A protein surface crowded with charges is hard to grip, because a binder must replace the water that each buried charge gives up. This site on the transcriptional regulator WhiB posed that problem: aspartates and a glutamate lay among arginines, beside a few nonpolar side chains. Variants of an antibody Fv were each compared with the incumbent, the best design so far. All structures and binding effects here, however plausible, were computed and not measured.

Target sequence: MENWRDHAMCRDEDPDLFFPIGNTGPALVQTEQAKAICHRCPVQTRCLEWAMDTGQAIGVWGGTSEAERRSLQRRRARAGRTPG

Starting Fv: VH: EVQLLESGGGLVQPGGSLRLSCAASGFTISEGTISWVRQAPGKGLEWVSSIDQYNGETYYADSVKGRFTISRDNSKNTLYLQMNSLRAEDTAVYYCARPGQYTSSGPKYGYVWGQGTTVTVSS VL: QAVLTQPASLSASPGASASLTCTLRSGISVGDRSIYWYQQKPGSPPQYLLRYSSDSSKQQGSGVPSRFSGSKDASANAGILLISGLQSEDEADYYCMIYRRYRQVFGGGTKLTVL

Backbone model:
Amino acid sequence: MENWRDHAMCRDEDPDLFFPIGNTGPALVQTEQAKAICHRCPVQTRCLEWAMDTGQAIGVWGGTSEAERRSLQRRRARAGRTPG
Amino acid sequence: EVQLLESGGGLVQPGGSLRLSCAASGFTISEGTISWVRQAPGKGLEWVSSIDQYNGETYYADSVKGRFTISRDNSKNTLYLQMNSLRAEDTAVYYCARPGQYTSSGPKYGYVWGQGTTVTVSS
Amino acid sequence: QAVLTQPASLSASPGASASLTCTLRSGISVGDRSIYWYQQKPGSPPQYLLRYSSDSSKQQGSGVPSRFSGSKDASANAGILLISGLQSEDEADYYCMIYRRYRQVFGGGTKLTVL
Repeated sequence: MENWRDHAMCRDEDPDLFFPIGNTGPALVQTEQAKAICHRCPVQTRCLEWAMDTGQAIGVWGGTSEAERRSLQRRRARAGRTPG
Repeated sequence: EVQLLESGGGLVQPGGSLRLSCAASGFTISEGTISWVRQAPGKGLEWVSSIDQYNGETYYADSVKGRFTISRDNSKNTLYLQMNSLRAEDTAVYYCARPGQYTSSGPKYGYVWGQGTTVTVSS
Repeated sequence: QAVLTQPASLSASPGASASLTCTLRSGISVGDRSIYWYQQKPGSPPQYLLRYSSDSSKQQGSGVPSRFSGSKDASANAGILLISGLQSEDEADYYCMIYRRYRQVFGGGTKLTVL
């Protein structure tokens, strides 16, 4: 099984970039900069899946913010239900 | 107001051990990456070890791997470097450092280096 | 081959500009990679100066004068620290650093003399 982290673009970045503190203007700018790295990342999808599967509550993962992942988790929960 | 203070350096014989401490104030060490960087007399900077405090992964320079262990105690807001099997080439000033971060966050923490603690490995 | 190469020394006159280079090893592209710069004066710890990845992705260290700036020379595969309006207090050692494969890699440093 391949370790997807060995191929991640963020391995060549300051790890703190991906963990903005707060939700103000500077933190939003940092979030967009982190997402830009993730959008170029060859393992972006695997990173997002891992973050959602393991419940990563903070930080930018697979090009997604904390709020975006909460929204994706809610949609995942609805999609996994058996239709009545 | 953000400060890093190293301690635990000293004179030690080859093969000996030392444990360095890096006490942080003005910020919480779990909120950012902190590294050990050393500088031998008259030489440049050499990264030694880092701990990724978001996932707990540890990383080491090849020159120290297997001999040095980085760790932290979040309750004491302190980073450690356990140095075993010391060699003459480990002689250096050891800094703990919060290297420049990719952030425009406010001034609550700066990019800071400690003052350093000196390790001398000599017979 | 060293990952980062810096010239060992550089001299420049007060009021002039100094251009300090940090060349990445063949096979490691300067590309969009962030280049970090530090200043160290004798007897003191290093101080963070700035980070440069692109004109839209850069950061000046707190209290660092605007006469310090970063850039890149893509054809030389190098990061550049430009110091304009040189002052005597700019005489120091200057280091570049990159993150690579979860590690930090420093250049060998450049000693800048202001004459």

Antibody residues are marked HC (heavy chain) or LC (light chain) and numbered sequentially along each chain; unmarked residues belong to WhiB.

The first variant was LC Arg33Ser/Tyr99Phe. The arginine had formed a salt bridge with Asp12, and the tyrosine had lain along Asp12, Glu13, Asp14 and Pro15. Predicted affinity held steady, so the start remained the incumbent. Phenylalanine kept the same neighbours while serine let go of Asp12, suggesting that neither the tyrosine hydroxyl nor the bridge was essential.

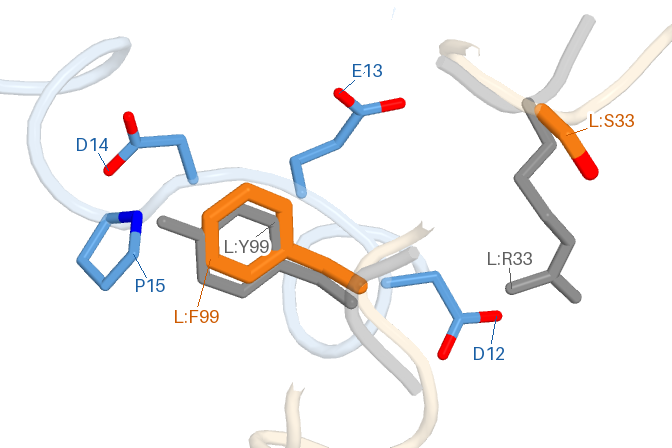
LC Arg33Ser/Tyr99Phe beside Asp12 to Pro15, with old side chains gray, new ones orange and target residues blue. These views use one predicted model apiece and draw its polar contacts as dashes; the text goes by what most predictions agree on, which may be fewer bonds.

HC Gln53Pro replaced a glutamine that had no lasting contact with WhiB. It left predicted affinity about level, and the proline did not engage the target either.

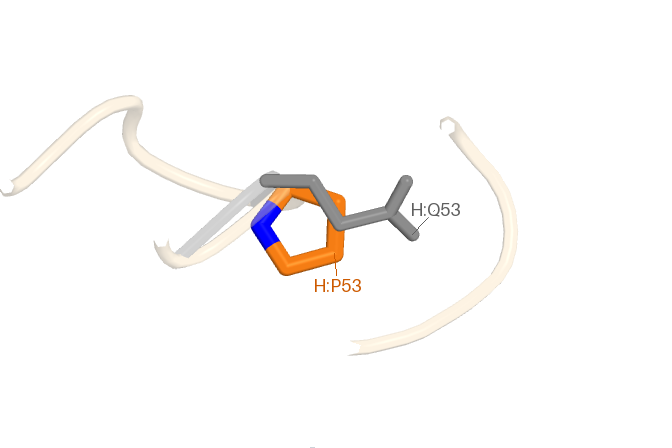
HC Gln53Pro, with no target residue near enough to draw.

LC Tyr99Arg/Tyr102Gln removed both the ring along Asp12 to Pro15 and a tyrosine that had rested against Arg11 and hydrogen-bonded to the backbones of Arg5 and Arg11. Predicted affinity fell. The new arginine paired with Asp14 but left Pro15, and glutamine kept only a bond to the Arg11 backbone. Although hydrogen bonds formed elsewhere, HC Thr33 lost one to Asp16 and LC Asp32 lost its bridge to Arg40. Lost aromatic packing may have outweighed the polar gains.

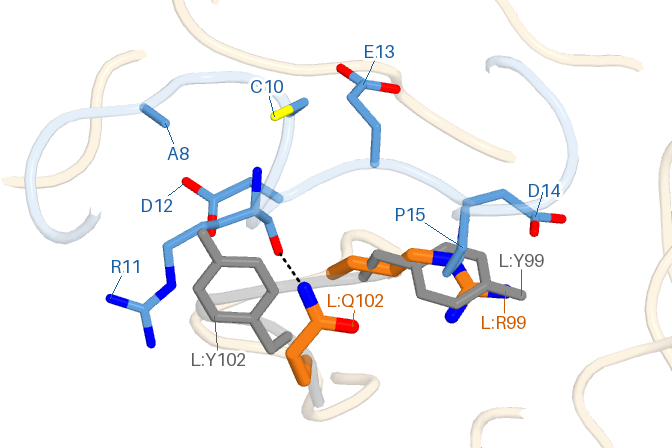
LC Tyr99Arg/Tyr102Gln with Ala8 and Cys10 to Pro15.

In LC Ser57His, the original serine had only grazed Gln33. Predicted affinity hardly moved. Histidine leaned on Gln33 and hydrogen-bonded to it, perhaps merely repaying the cost of displacing water.

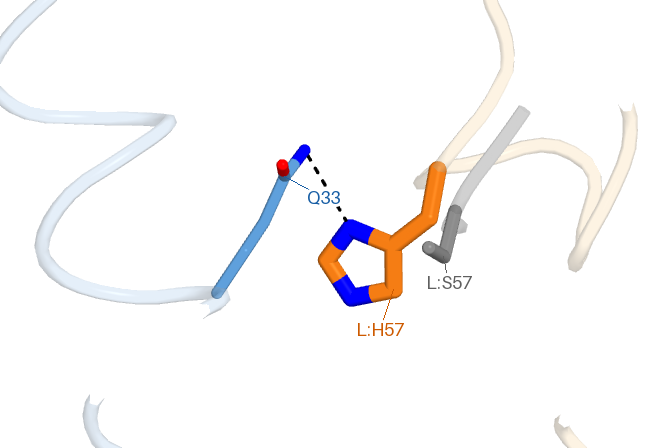
LC Ser57His beside Gln33.

LC Arg33Asn/Tyr36His changed the partner of Asp12 and a tyrosine that had brushed Asp14. The variant matched the incumbent in predicted affinity. Asparagine scarcely reached Asp12 and histidine held no contact, so the salt bridge again looked dispensable.

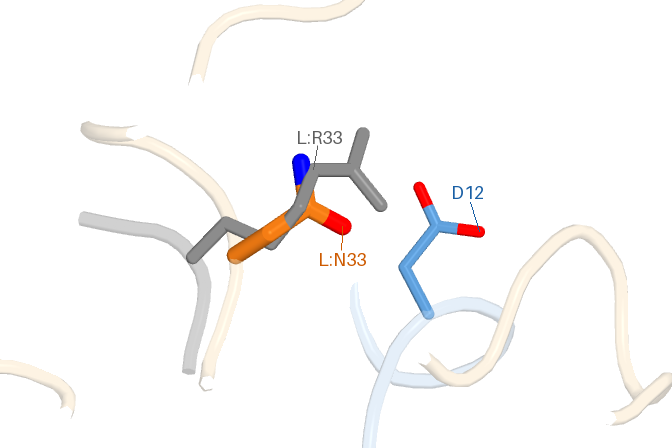
LC Arg33Asn beside Asp12.

HC Ser104Phe enlarged a residue at the edge of Pro26, with no real effect on predicted affinity. The ring settled against Val29 and Gln33, and the HC Gln101 backbone bonded to Asp14. These contacts did not explain the lack of a gain.

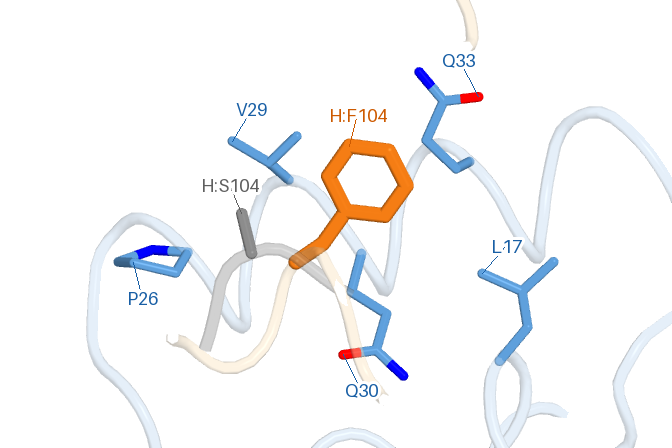
HC Ser104Phe among Leu17, Pro26, Val29, Gln30 and Gln33.

HC Ser105Asp/LC Ser57Asn replaced serines that had skimmed Pro26 and Gln33, respectively. Predicted affinity stayed where it was. Aspartate found no partner and asparagine remained marginal to Gln33, as might be expected at an interface's rim.

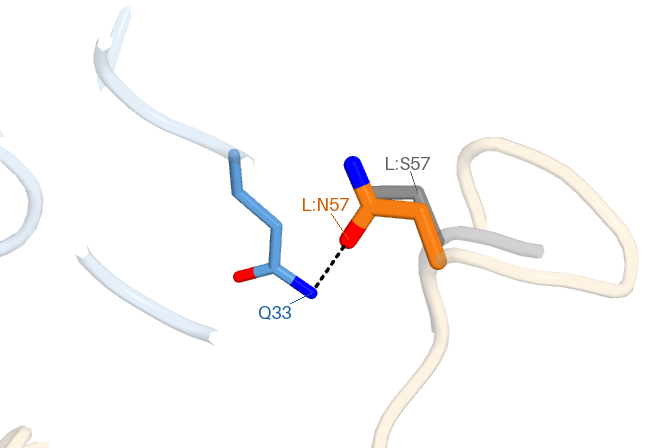
LC Ser57Asn beside Gln33.

LC Ser56Gly/Tyr99Phe trimmed another serine lightly touching Gln33, along with the tyrosine spanning Asp12 to Pro15. No clear shift in predicted affinity followed. Glycine made no contact and the bridge from LC Asp32 to Arg40 lapsed, but phenylalanine again covered the whole stretch, so the ring seemed sufficient.

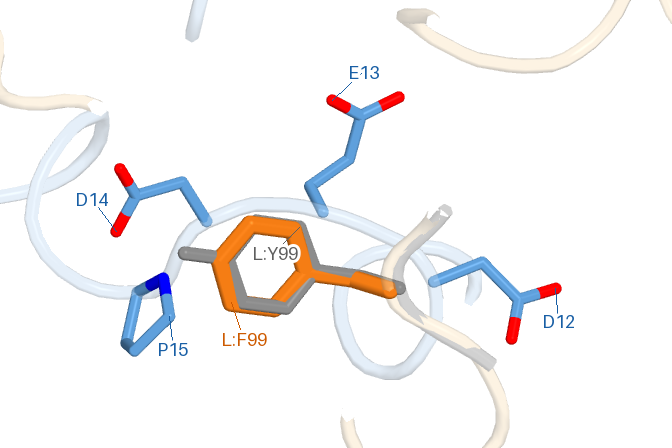
LC Tyr99Phe along Asp12 to Pro15.

HC Ser104Arg/LC Arg33Lys altered the serine near Pro26 and the arginine paired with Asp12. Predicted affinity was essentially unchanged. The new arginine lay against Ile21, lysine preserved the bridge, and the HC Gln101 backbone again bonded to Asp14. Extra reach from HC position 104 apparently offered little.

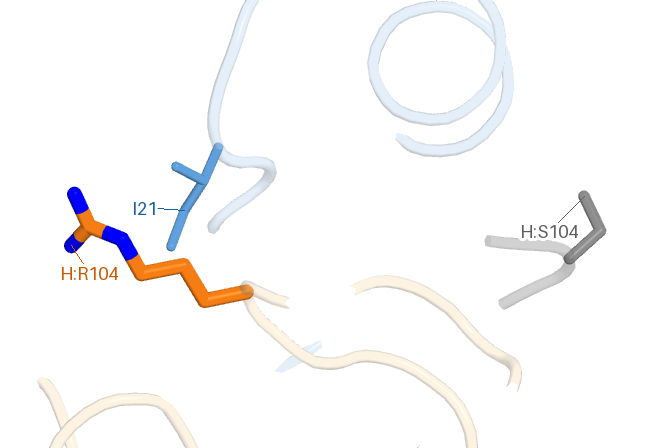
HC Ser104Arg beside Ile21, with the old binder overlaid on the new pose.

HC Gln101Tyr/LC Tyr102Asn exchanged a glutamine without a stable partner and the tyrosine that had held Arg5 and Arg11. Predicted affinity neither rose nor fell appreciably. The new tyrosine just reached Asp14. Asparagine lost Arg5 but kept the packing and backbone pairing with Arg11 and added a hydrogen bond to it, which may have compensated.

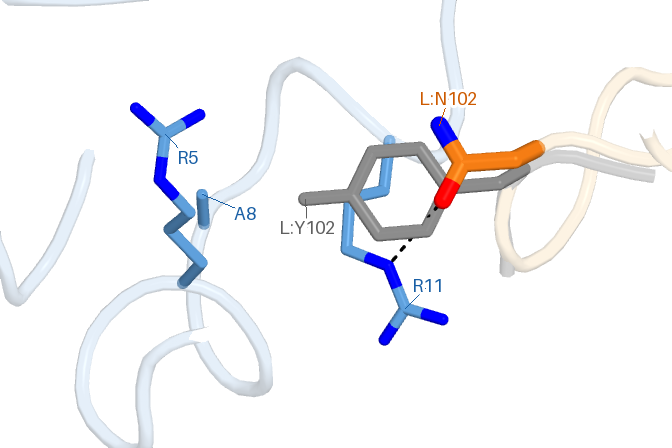
LC Tyr102Asn with Arg5, Ala8 and Arg11.

LC Tyr99Arg, now alone, replaced the ring covering Asp12 to Pro15. It lowered predicted affinity. Arginine again traded Pro15 for a salt bridge with Asp14, and HC Thr33 lost its hydrogen bonds to Asp16. Since phenylalanine had been tolerated, the likely need was a flat ring against proline, which a complementary charge could not replace.

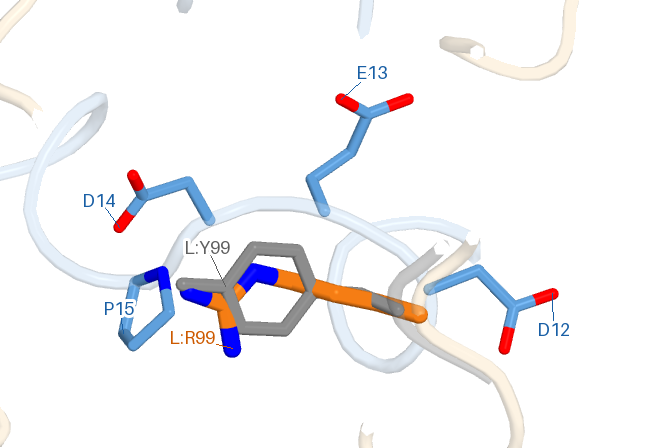
LC Tyr99Arg along Asp12 to Pro15.

LC Asp32Glu/Tyr36Phe lengthened the acid paired with Arg40 and removed the hydroxyl from the tyrosine bordering Asp14. Predicted affinity remained similar. Glutamate kept the bridge and phenylalanine rested on Asp14, so both conservative changes seemed easily accommodated.

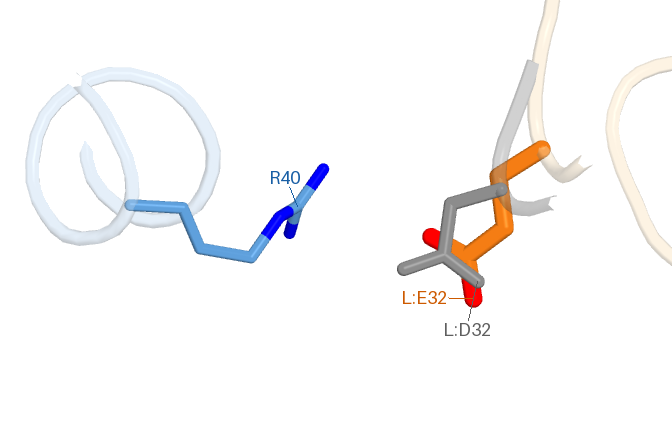
LC Asp32Glu beside Arg40.

HC Glu31Asn/LC Arg101Ser changed a glutamate that had brushed Ile21 and an arginine whose backbone had bonded to Arg11 and Asp12, its own charge close to that of Arg11. A fall in predicted affinity followed. Serine kept the backbone bonds and added a hydrogen bond to Arg11, which locally looked helpful. However, asparagine made no contact and LC Asp32 lost its bridge to Arg40. That bridge had lapsed harmlessly before, so the contacts gave no clear explanation, and neither change could be singled out.

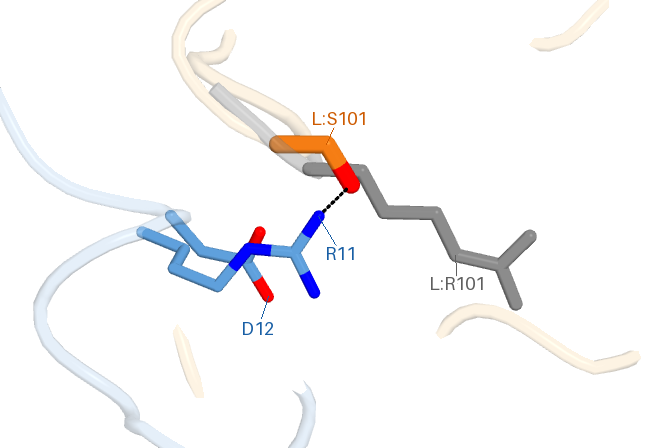
LC Arg101Ser with Arg11 and Asp12.

LC Tyr102Leu substituted the tyrosine engaging Arg5 and Arg11. Predicted affinity was on a par with the incumbent's. Leucine gave up Arg5 but retained the packing and backbone pairing with Arg11, and the like charge of LC Arg101 no longer sat nearby. This position probably worked largely through its backbone.

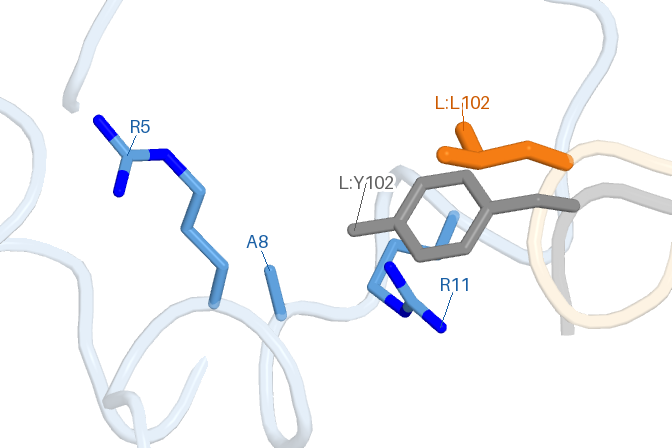
LC Tyr102Leu with Arg5, Ala8 and Arg11.

LC Ser53Lys/Ser56Tyr replaced one serine with no settled contact and another that had grazed Gln33. Predicted affinity rose, and the variant became the incumbent. Lysine formed a salt bridge with Glu13 despite lying near Arg40, while tyrosine still only grazed Gln33. The new charge pair was a plausible cause, though neither change was tested alone.

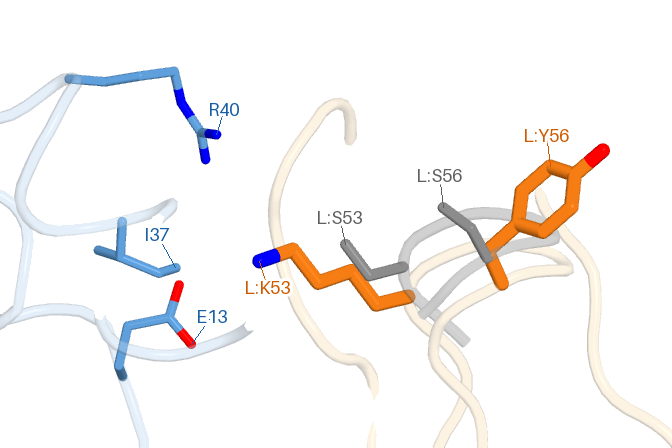
LC Ser53Lys/Ser56Tyr with Glu13, Ile37 and Arg40.

On that background, HC Asp52Arg reversed the charge of a residue in faint contact with Pro15. This raised predicted affinity and was carried forward. Arginine pressed against Pro15, and neighbouring HC Gln53 now did too, bonding to the Pro15 backbone and to Asp16, although HC Thr33 lost a bond to Asp16. The arginine formed no salt bridge, so the benefit probably came from closer packing and less negative charge facing an acidic stretch.

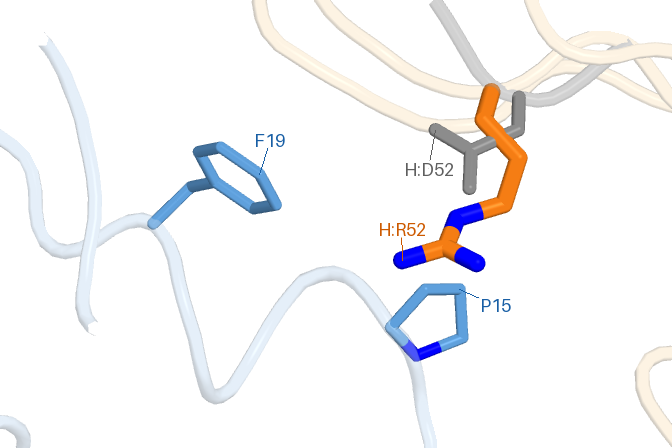
HC Asp52Arg with Pro15 and Phe19.

HC Gln53Pro/Thr103Phe changed that glutamine, by then touching Pro15, Asp16 and Phe19, and a threonine at the fringe of Gln30. Predicted affinity rose, and both changes were kept. Proline retained only Phe19, while phenylalanine nestled among Asp14, Asp16, Leu17 and Gln30. HC Thr33 regained its bond to Asp16 and HC Asn55 bonded to Gln56. In exchange, HC Tyr102 left Leu17, LC Asp32 lost its Arg40 bridge, and LC Arg33 lay less snugly against Asp12. The ring's broad packing may have driven the gain, but proline had been neutral only in a different background and could also have contributed.

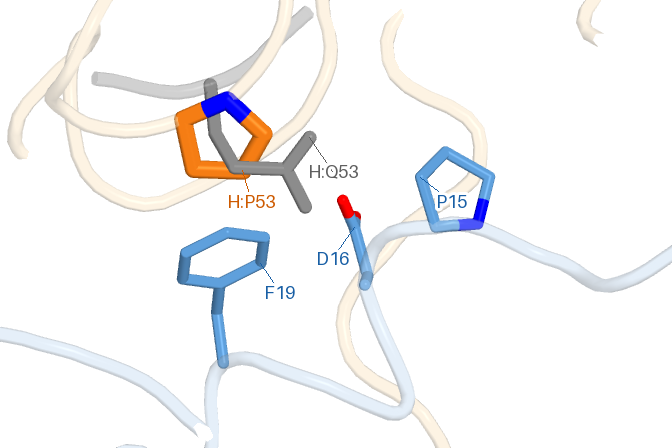
HC Gln53Pro with Pro15, Asp16 and Phe19.

That variant was the best overall, combining HC Asp52Arg/Gln53Pro/Thr103Phe with LC Ser53Lys/Ser56Tyr. Its predicted affinity stood far above that of the start, and its interface was modelled with confidence.

Final Fv: VH: EVQLLESGGGLVQPGGSLRLSCAASGFTISEGTISWVRQAPGKGLEWVSSIRPYNGETYYADSVKGRFTISRDNSKNTLYLQMNSLRAEDTAVYYCARPGQYFSSGPKYGYVWGQGTTVTVSS VL: QAVLTQPASLSASPGASASLTCTLRSGISVGDRSIYWYQQKPGSPPQYLLRYKSDYSKQQGSGVPSRFSGSKDASANAGILLISGLQSEDEADYYCMIYRRYRQVFGGGTKLTVL

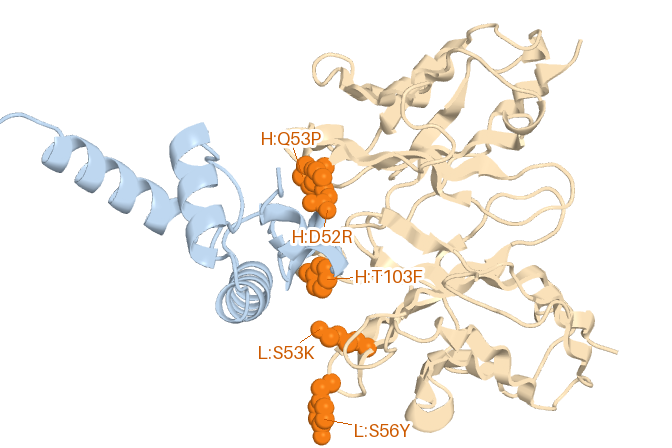
The final complex, with WhiB pale blue, the Fv pale orange and side chains that differ from the start as orange spheres.

The predictions favored a binder that covered Arg11 to Asp16 with close packing and backbone hydrogen bonds. LC position 99 needed an aromatic ring, tyrosine or phenylalanine, against Pro15, which HC Arg52 and HC Thr33 also held, the threonine bonding to Asp16 as well. LC Arg101 and LC position 102 paired with the Arg11 backbone, the latter tolerating varied side chains. Nonpolar HC Pro53 and HC Phe103 were favored together, against Phe19 and Leu17 respectively. So were LC Lys53 and LC Tyr56, although the bridge to Glu13 was not among the final model's steady contacts. The predictions argued against arginine at LC position 99, aspartate rather than arginine at HC position 52, and the combination HC Glu31Asn/LC Arg101Ser, and they gave no clear reward for extra contacts from HC position 104 or LC position 57.